User: The target is a MOSC domain-containing protein from an Actinomycetes bacterium.

Target sequence: MTHGATVTAIHLIALHGGSAAACDEVEAVAGAGLRGDRHFAVDAPPKRQLTLIAAETLEALERGGMALAPGETRRQLVTAGVDLEGLLGRRFLIGEAECRGVEPCEPCAHLERLTQCSGLMRALAHRGGIHAEILTSGTIRVRDRVVALD

Starting minibinder: QTLEEKAEELAERKPDIFFVEAEREGGRLVELDLFVDVERASSEDIREILELVDEAERLGVSLYLAGSEEEDDDYYSFYTDDFEESREFLRRFQ

Structure prediction before any mutation:
């Protein structure tokens, strides 16, 4: 369930390999992704349109000694209060945008190199968040609710 | 040498291109999760990973493979739990 679930942070990376920048809001475009992000493209594959990671996962990493800077996971949205893996295959609203969970967003060796955080792959395996498809365009803002639809 | 030991040994030798996670139930290996940066793997690396895939199939151990197809992705671009799809993907980089 998503009672009390919210977006706690939004991060965009304008260029591949670039640094994440925090934003208060972003335009989500159906079929394309988040405007201003390196993966934004007309008719983008569903899995390239949106990425989300749980703040709870980031907090667990920090408790385990792997504190990452904001946005260092390179996932676009940070959420609190929602089981993201439970949204796979399901529709949900984030702010004004309707989305559908697509598949797990697994960390890669490149991410571990970028962060120089040994052990990050093992800590994030199967916990790296999800990819989602944007079904209806709209604005997503920090503090917006996340609401499961089915 | 067990399947899990072979996989872990490869991951220790090639941490820049290969990571592995073993899933166990009651001490029995039930799934092997392979994470491969194929763009940086040599043909020999790919051959060793293919051997792990073949051995997992022979032993009835489930497989999950995640791999990168493009250098600039921040996450893996290919996922499969099918042995033949795993081999087809890996062979493209052999």
């Amino acid at each position: 369930m998503t009672h009390g679930a919210t977006v706690t942070a939004i991060h965009l990376i304008a260029l591949h390999g670039g640094s994440a920048a925090a934003c208060d809001e972003v335009e989500a475009v159906a079929g394309a992704g988040l405007r201003g992000d390196r993966h934004f493209a007309v008719d983008a594959p569903p899995k390239r349109q949106l990425t989300l990671i749980a703040a709870e996962t980031l907090e667990a990493l920090e408790r385990g000694g792997m504190a990452l800077a904001p946005g260092e996971t390179r996932r676009q949205l940070v959420t609190a209060g929602v089981d993201l893996e439970g949204l796979l295959g399901r529709r949900f609203l984030i702010g004004e945008a309707e989305c559908r969970g697509v598949e797990p967003c697994e960390p890669c060796a490149h991410l571990e190199r970028l962060t120089q955080c040994s052990g990050l792959m093992r800590a994030l395996a199967h916990r790296g968040g999800i990819h989602a498809e944007i079904l209806t365009s709209g604005t997503i803002r920090v503090r917006d609710r996340v609401v499961a639809l089915d | 040498q067990t399947l899990e030991e072979k996989a872990e040994e490869l991951a220790e030798r090639k941490p820049d291109i290969f990571f592995v996670e073993a899933e166990r139930e009651g001490g029995r290996l039930v799934e092997l999760d392979l994470f491969v940066d194929v763009e940086r793997a040599s043909s020999e690396d790919i051959r060793e990973i293919l051997e792990l895939v073949d051995e997992a199939e022979r032993l009835g151990v489930s497989l999950y493979l995640a791999g990168s197809e493009e250098e600039d992705d921040d996450y893996y671009s290919f996922y499969t739990d099918d042995f033949e799809e795993s081999r087809e993907f890996l062979r493209r980089f052999q």

Model: All structures and binding effects here are a prediction model's presumably reasonable guesses, not measurements.

User: What does E70R do in the binder's third strand?

Model: It ranks lower, so the start remains the working design. The charge reverses, but neither version is placed reliably on the target, so contacts cannot explain the drop.

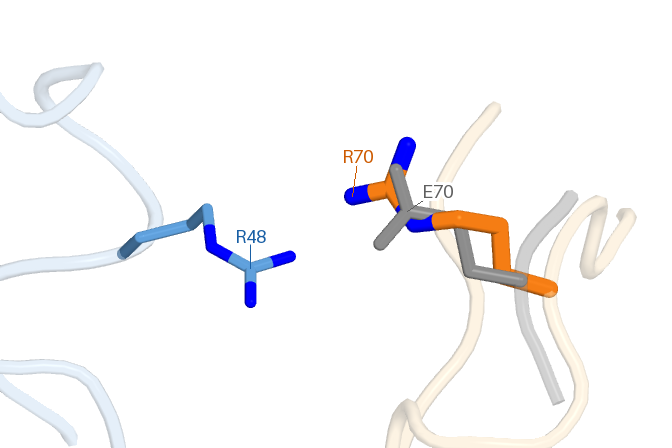
E70R near target R48, with the old side chain gray, the new one orange and target residues blue. Only one of the repeated predictions is pictured each time, with dashes for its possible hydrogen bonds; the description keeps to bonds found in a majority of the models.

User: And P15Y+F19D+D73W+Y75D?

Model: This mutant also ranks lower and is dropped. Loops gain aromatics while the first and fourth strands trade rings for aspartates, and the docking stays uncertain.

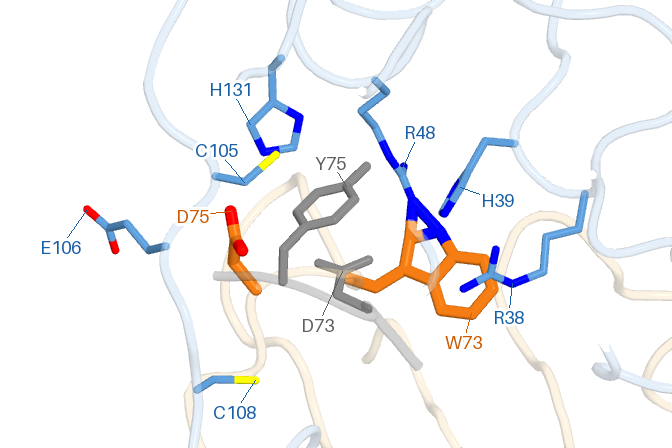
Y75D and D73W with target residues including R38, H39 and R48.

User: What about Y76R, in the fourth strand?

Model: The ranking is about level. Replacing the ring with a positive side chain yields no dependable placement, and Y76 stays.

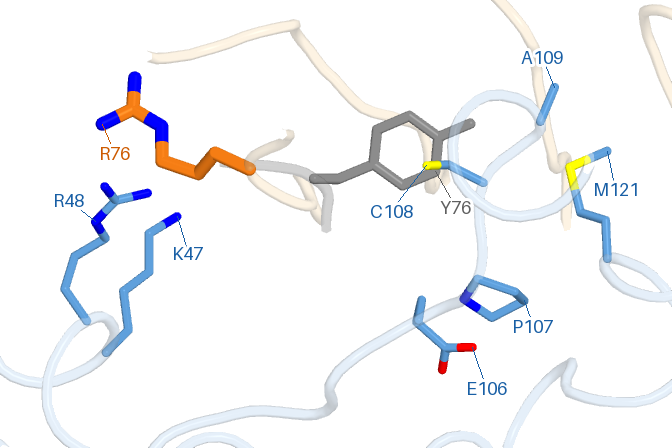
Y76R with target residues including K47, R48 and E106.

User: E21L, in the first strand?

Model: The modelled interaction gets stronger, and this becomes the working design. A defined pose appears, with L21 against target R122 and A125. Leucine plausibly suits the alanine methyl and arginine's hydrocarbon stem better than glutamate does.

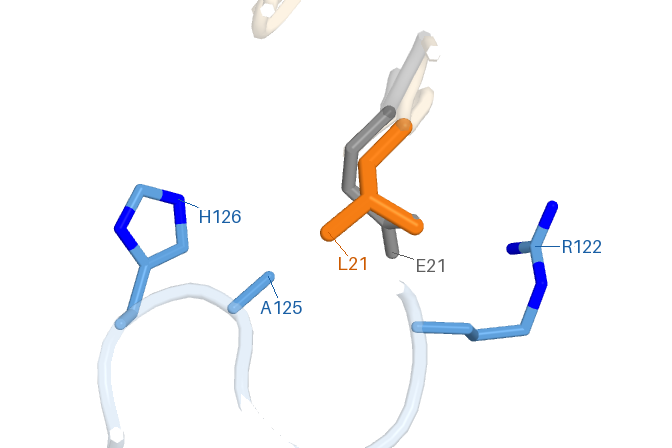
E21L beside target R122, A125 and H126.

User: How does Y79W fare in the fourth strand?

Model: It ranks higher and is kept. Tyrosine touches target E103 and E106 and hydrogen-bonds to the P104 and E106 backbone; tryptophan rests on E103 and P104. Its broader ring may outweigh the lost bonds. Binder E69 also gains a salt bridge to target K47, while binder Y76 leaves target E106.

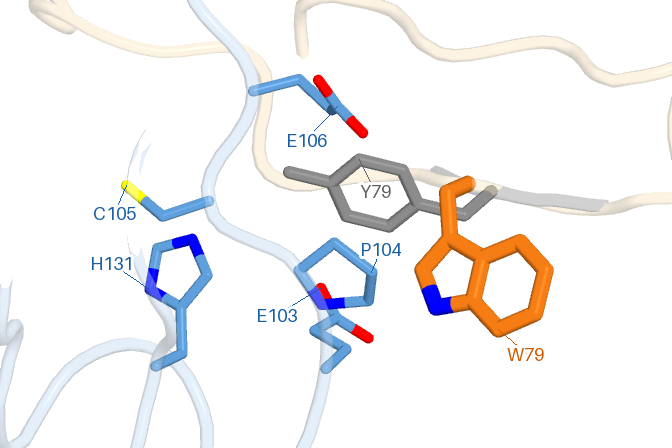
Y79W with target residues including E103, P104 and E106.

User: What happens with V20F+L21R+R40K+E69Y?

Model: The modelled interaction gets far weaker, and none is kept. Beforehand, binder V20 grazes target R122, L21 leans on it, loop residue R40 lies against like-charged target R113, and E69 pairs with target K47. Afterwards no reliable pose remains. R21 might repel R122, but no substitution is isolated.

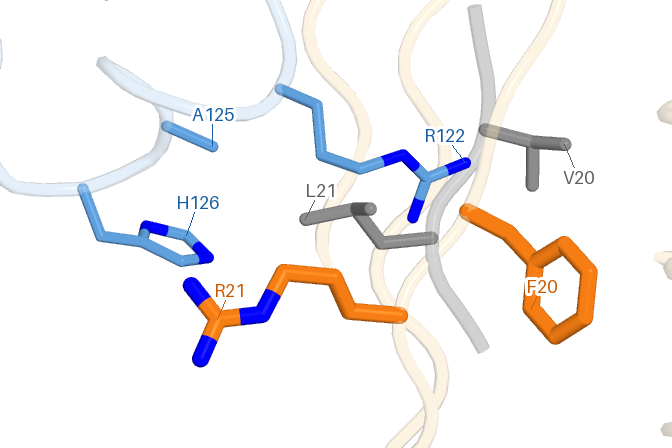
L21R and V20F near target R122, A125 and H126.

User: L21F alone?

Model: It ranks lower, so leucine stays. Both side chains lie against target R122, leaving the difference unexplained.

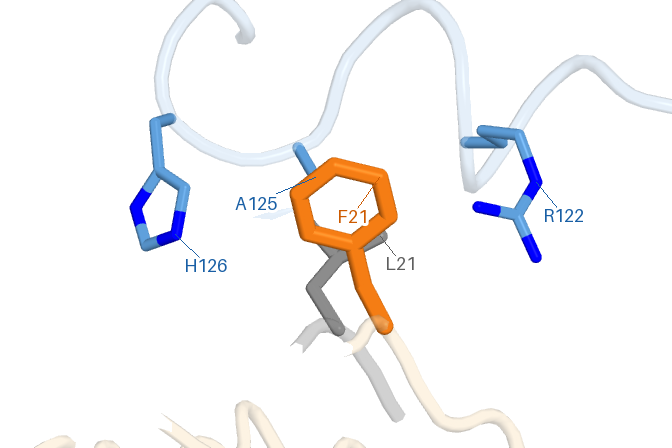
L21F beside target R122, A125 and H126.

User: E69Y+S77T, in the third and fourth strands?

Model: The pair ranks higher and joins the working design. Position 69 trades its salt bridge with target K47 for a hydrogen bond to R48, while 77 retains its backbone bond to K47. The binder shifts: its S68 meets target C108, and its E71 replaces E70 as R48's salt-bridge partner. Threonine generally suits strands, but neither substitution can take sole credit.

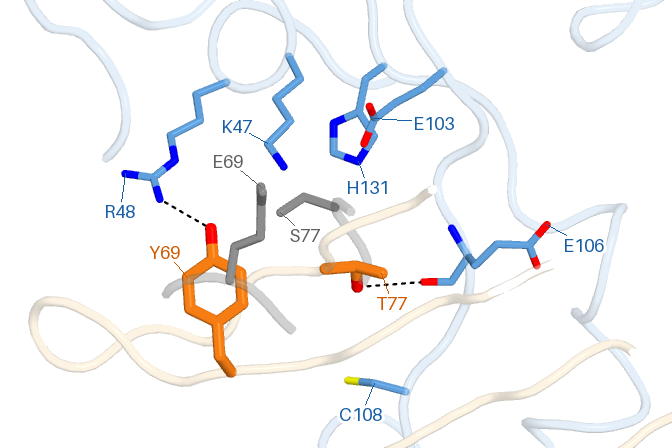
S77T and E69Y with target residues including K47, R48 and C108.

User: And the reversal W79Y?

Model: The modelled interaction gets weaker, so W79 stays. Tyrosine touches target P104 but loses E103, suggesting that the larger ring covers this stretch of strand better.

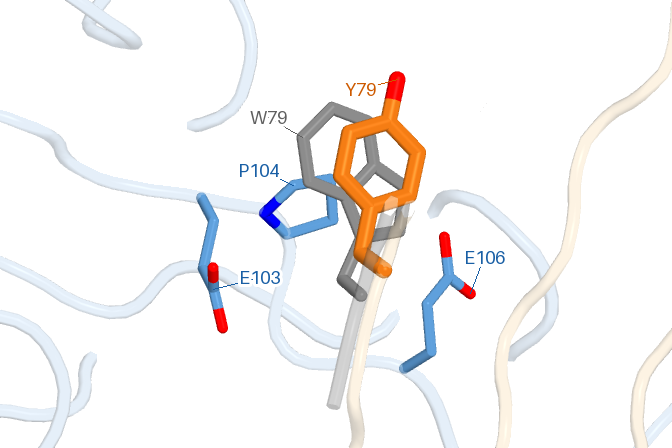
W79Y beside target E103, P104 and E106.

User: S68E, in the third strand?

Model: This ranks lower and is set aside. Glutamate preserves serine's contact with target C108, reaches H110, and hydrogen-bonds to the A109 and H110 backbone. Those gains don't explain the result; partly burying a charge may cost more than they return.

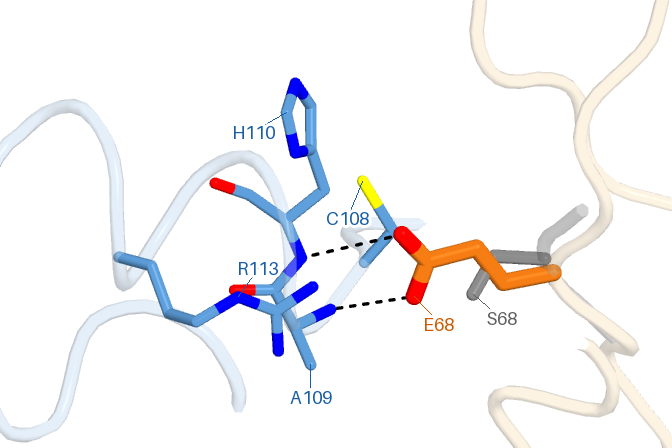
S68E near target C108, A109, H110 and R113.

User: What does Y75I do in the fourth strand?

Model: The modelled interaction gets stronger, and I75 carries forward. Tyrosine lies against target H110, whereas isoleucine meets C105 and C108 and makes a backbone hydrogen bond to H131. A compact hydrophobe may fit those cysteines better. The pose also moves, with binder D16 replacing D37 as target R113's salt-bridge partner and binder Y69 losing its bond to target R48.

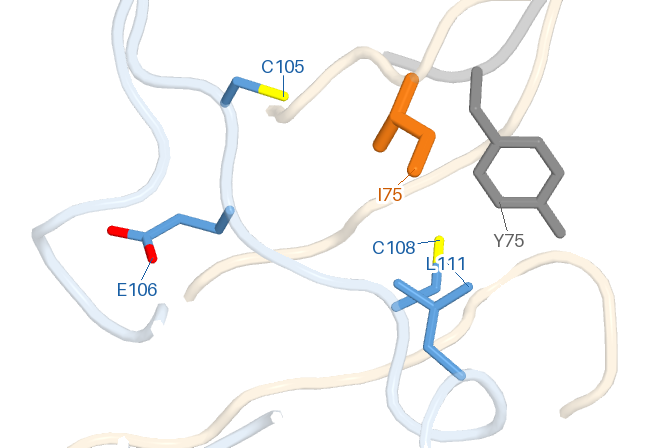
Y75I near target C105, E106, C108 and L111, with the old binder laid onto the new pose.

User: How does L21F fare in this background?

Model: It ranks far lower, and L21 remains. Leucine's contact with target R122 gives way to uncertain docking overall. Perhaps this particular arrangement cannot accommodate the ring.

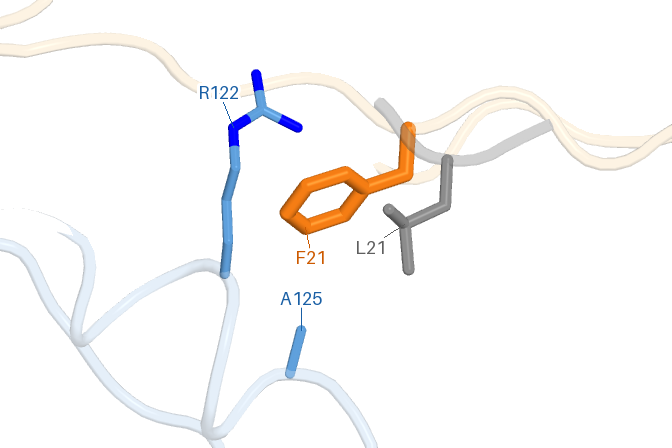
L21F beside target R122 and A125.

User: And E4L+L21F+A66V+Y76W?

Model: This mutant ranks higher, and all four enter the working design. In a shifted pose, F21 reaches target M121 and A125 as well as R122. W76 lies on target H39 and R48, where tyrosine meets K47, R48 and H131. Third-strand position 66 still touches target E106, and position 4, in the first helix, has no consistent contact either way. Binder F19 moves from target R122 to A109 and E112. The shift may make room for F21, though individual contributions are unresolved.

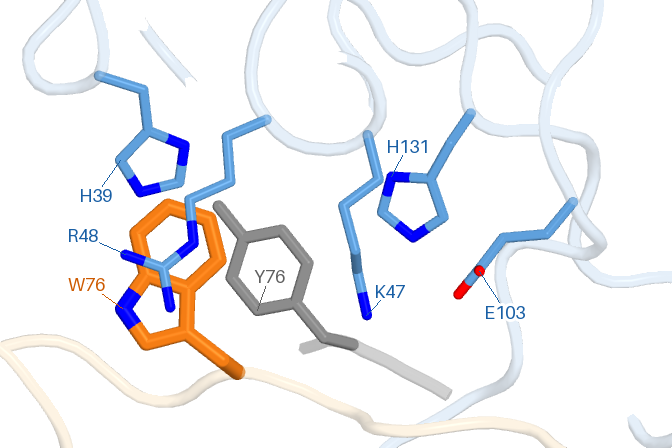
Y76W with target residues including H39, K47 and R48.

User: What about D16Y+F21W+D33L+T77Y?

Model: The modelled interaction gets much weaker, so the mutant is discarded. In the working design, loop residue D16 pairs with target R113, F21 covers target M121, R122 and A125, D33 bonds to target H126, and T77 meets target K47 and C108. The mutant has no trustworthy placement. Lost polar bonds or added bulk could be responsible.

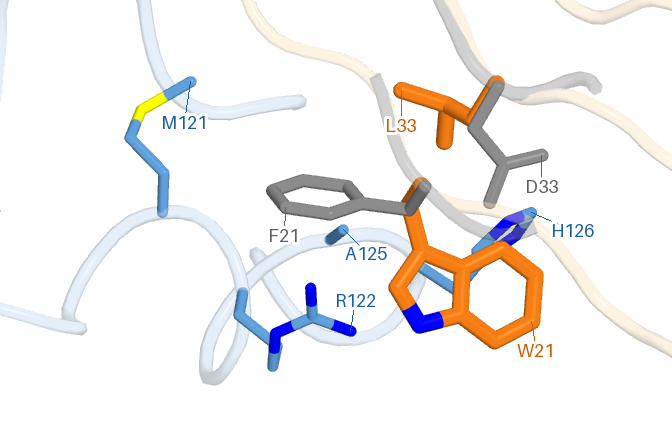
F21W and D33L near target M121, R122, A125 and H126, with the mutant laid onto the earlier pose.

User: D33N, in the second strand?

Model: It ranks far lower, and D33 stays. Asparagine still hydrogen-bonds to target H126 but no longer nestles against it. Binder E31, F35 and Y69 also lose contacts with target H126, E106 and R48, respectively. Since the shapes are similar, the negative charge probably matters.

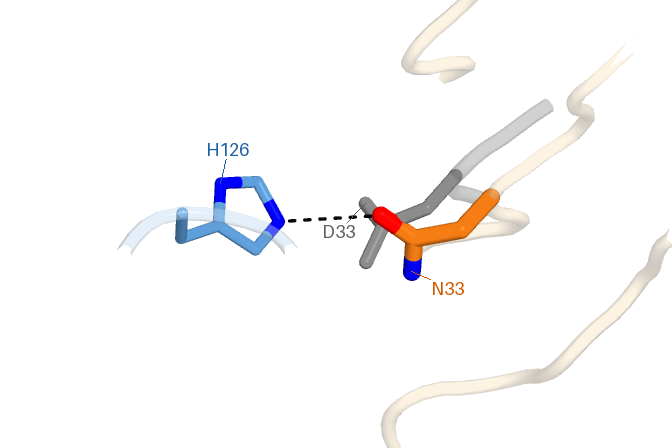
D33N beside target H126.

User: What does F21E do?

Model: The modelled interaction gets weaker, so F21 is retained. Glutamate forms a salt bridge with target R122 but gives up the ring's packing across M121, R122 and A125. Binder F19 also leaves target A109 and E112 for R122. Charge pairing apparently cannot replace that nonpolar coverage.

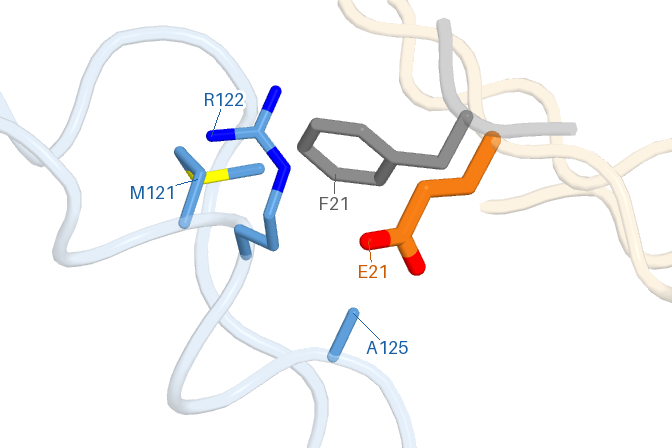
F21E near target M121, R122 and A125.

User: And F21N?

Model: That ranks far lower and is not kept. The ring's packing gives way to a hydrogen bond with target R122, binder F19 moves in the same way, and binder W79 loses target E103. Asparagine offers neither a broad nonpolar surface nor a complementary charge, which may explain the large drop.

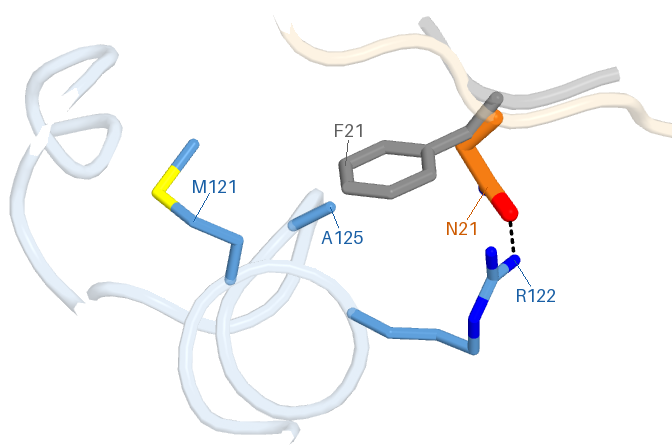
F21N near target M121, R122 and A125.

User: Which design is best overall?

Model: The one carrying E4L+E21F+A66V+E69Y+Y75I+Y76W+S77T+Y79W, which ranks far higher than the start and has a confidently predicted interface.

Its sequence: QTLLEKAEELAERKPDIFFVFAEREGGRLVELDLFVDVERASSEDIREILELVDEAERLGVSLYLVGSYEEDDDIWTFWTDDFEESREFLRRFQ

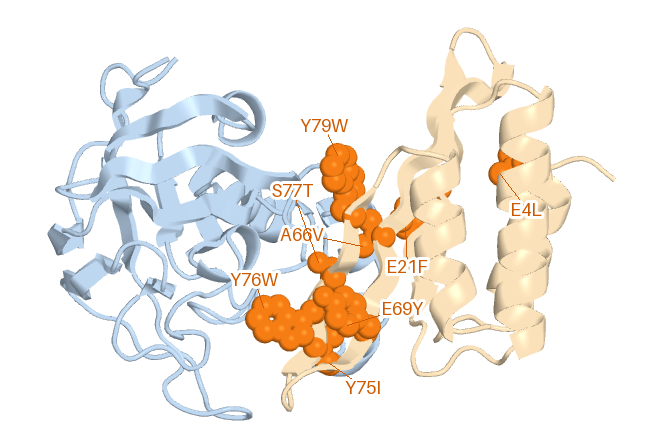
The whole final complex, with the target pale blue, the binder pale orange and side chains that differ from the start as orange spheres.

User: What does this target want from a binder?

Model: The predictions favor a sheet presenting nonpolar side chains, flanked by acidic ones. Binder F19, F21 and F35 cover the target surface around M121 and A125. Position 21 prefers a hydrophobe, leucine or phenylalanine depending on the surrounding substitutions. Tryptophan is favored over tyrosine at 79, against target E103 and P104, and isoleucine over tyrosine at 75, which ends up against target H110.

Among polar contacts, aspartate at binder 33, facing target H126, has the clearest support. The final model also pairs binder D16 with target R113, binder D74 with target R38, and binder E71 and D72 with target R48. Binder Y69 and W76 meet R48 too, and the backbone of binder T77 bonds to target K47, though their separate benefits are unknown.

The predictions argue against glutamate or asparagine at binder 21, asparagine at 33 and glutamate at 68, even where these offer a hydrogen bond or salt bridge.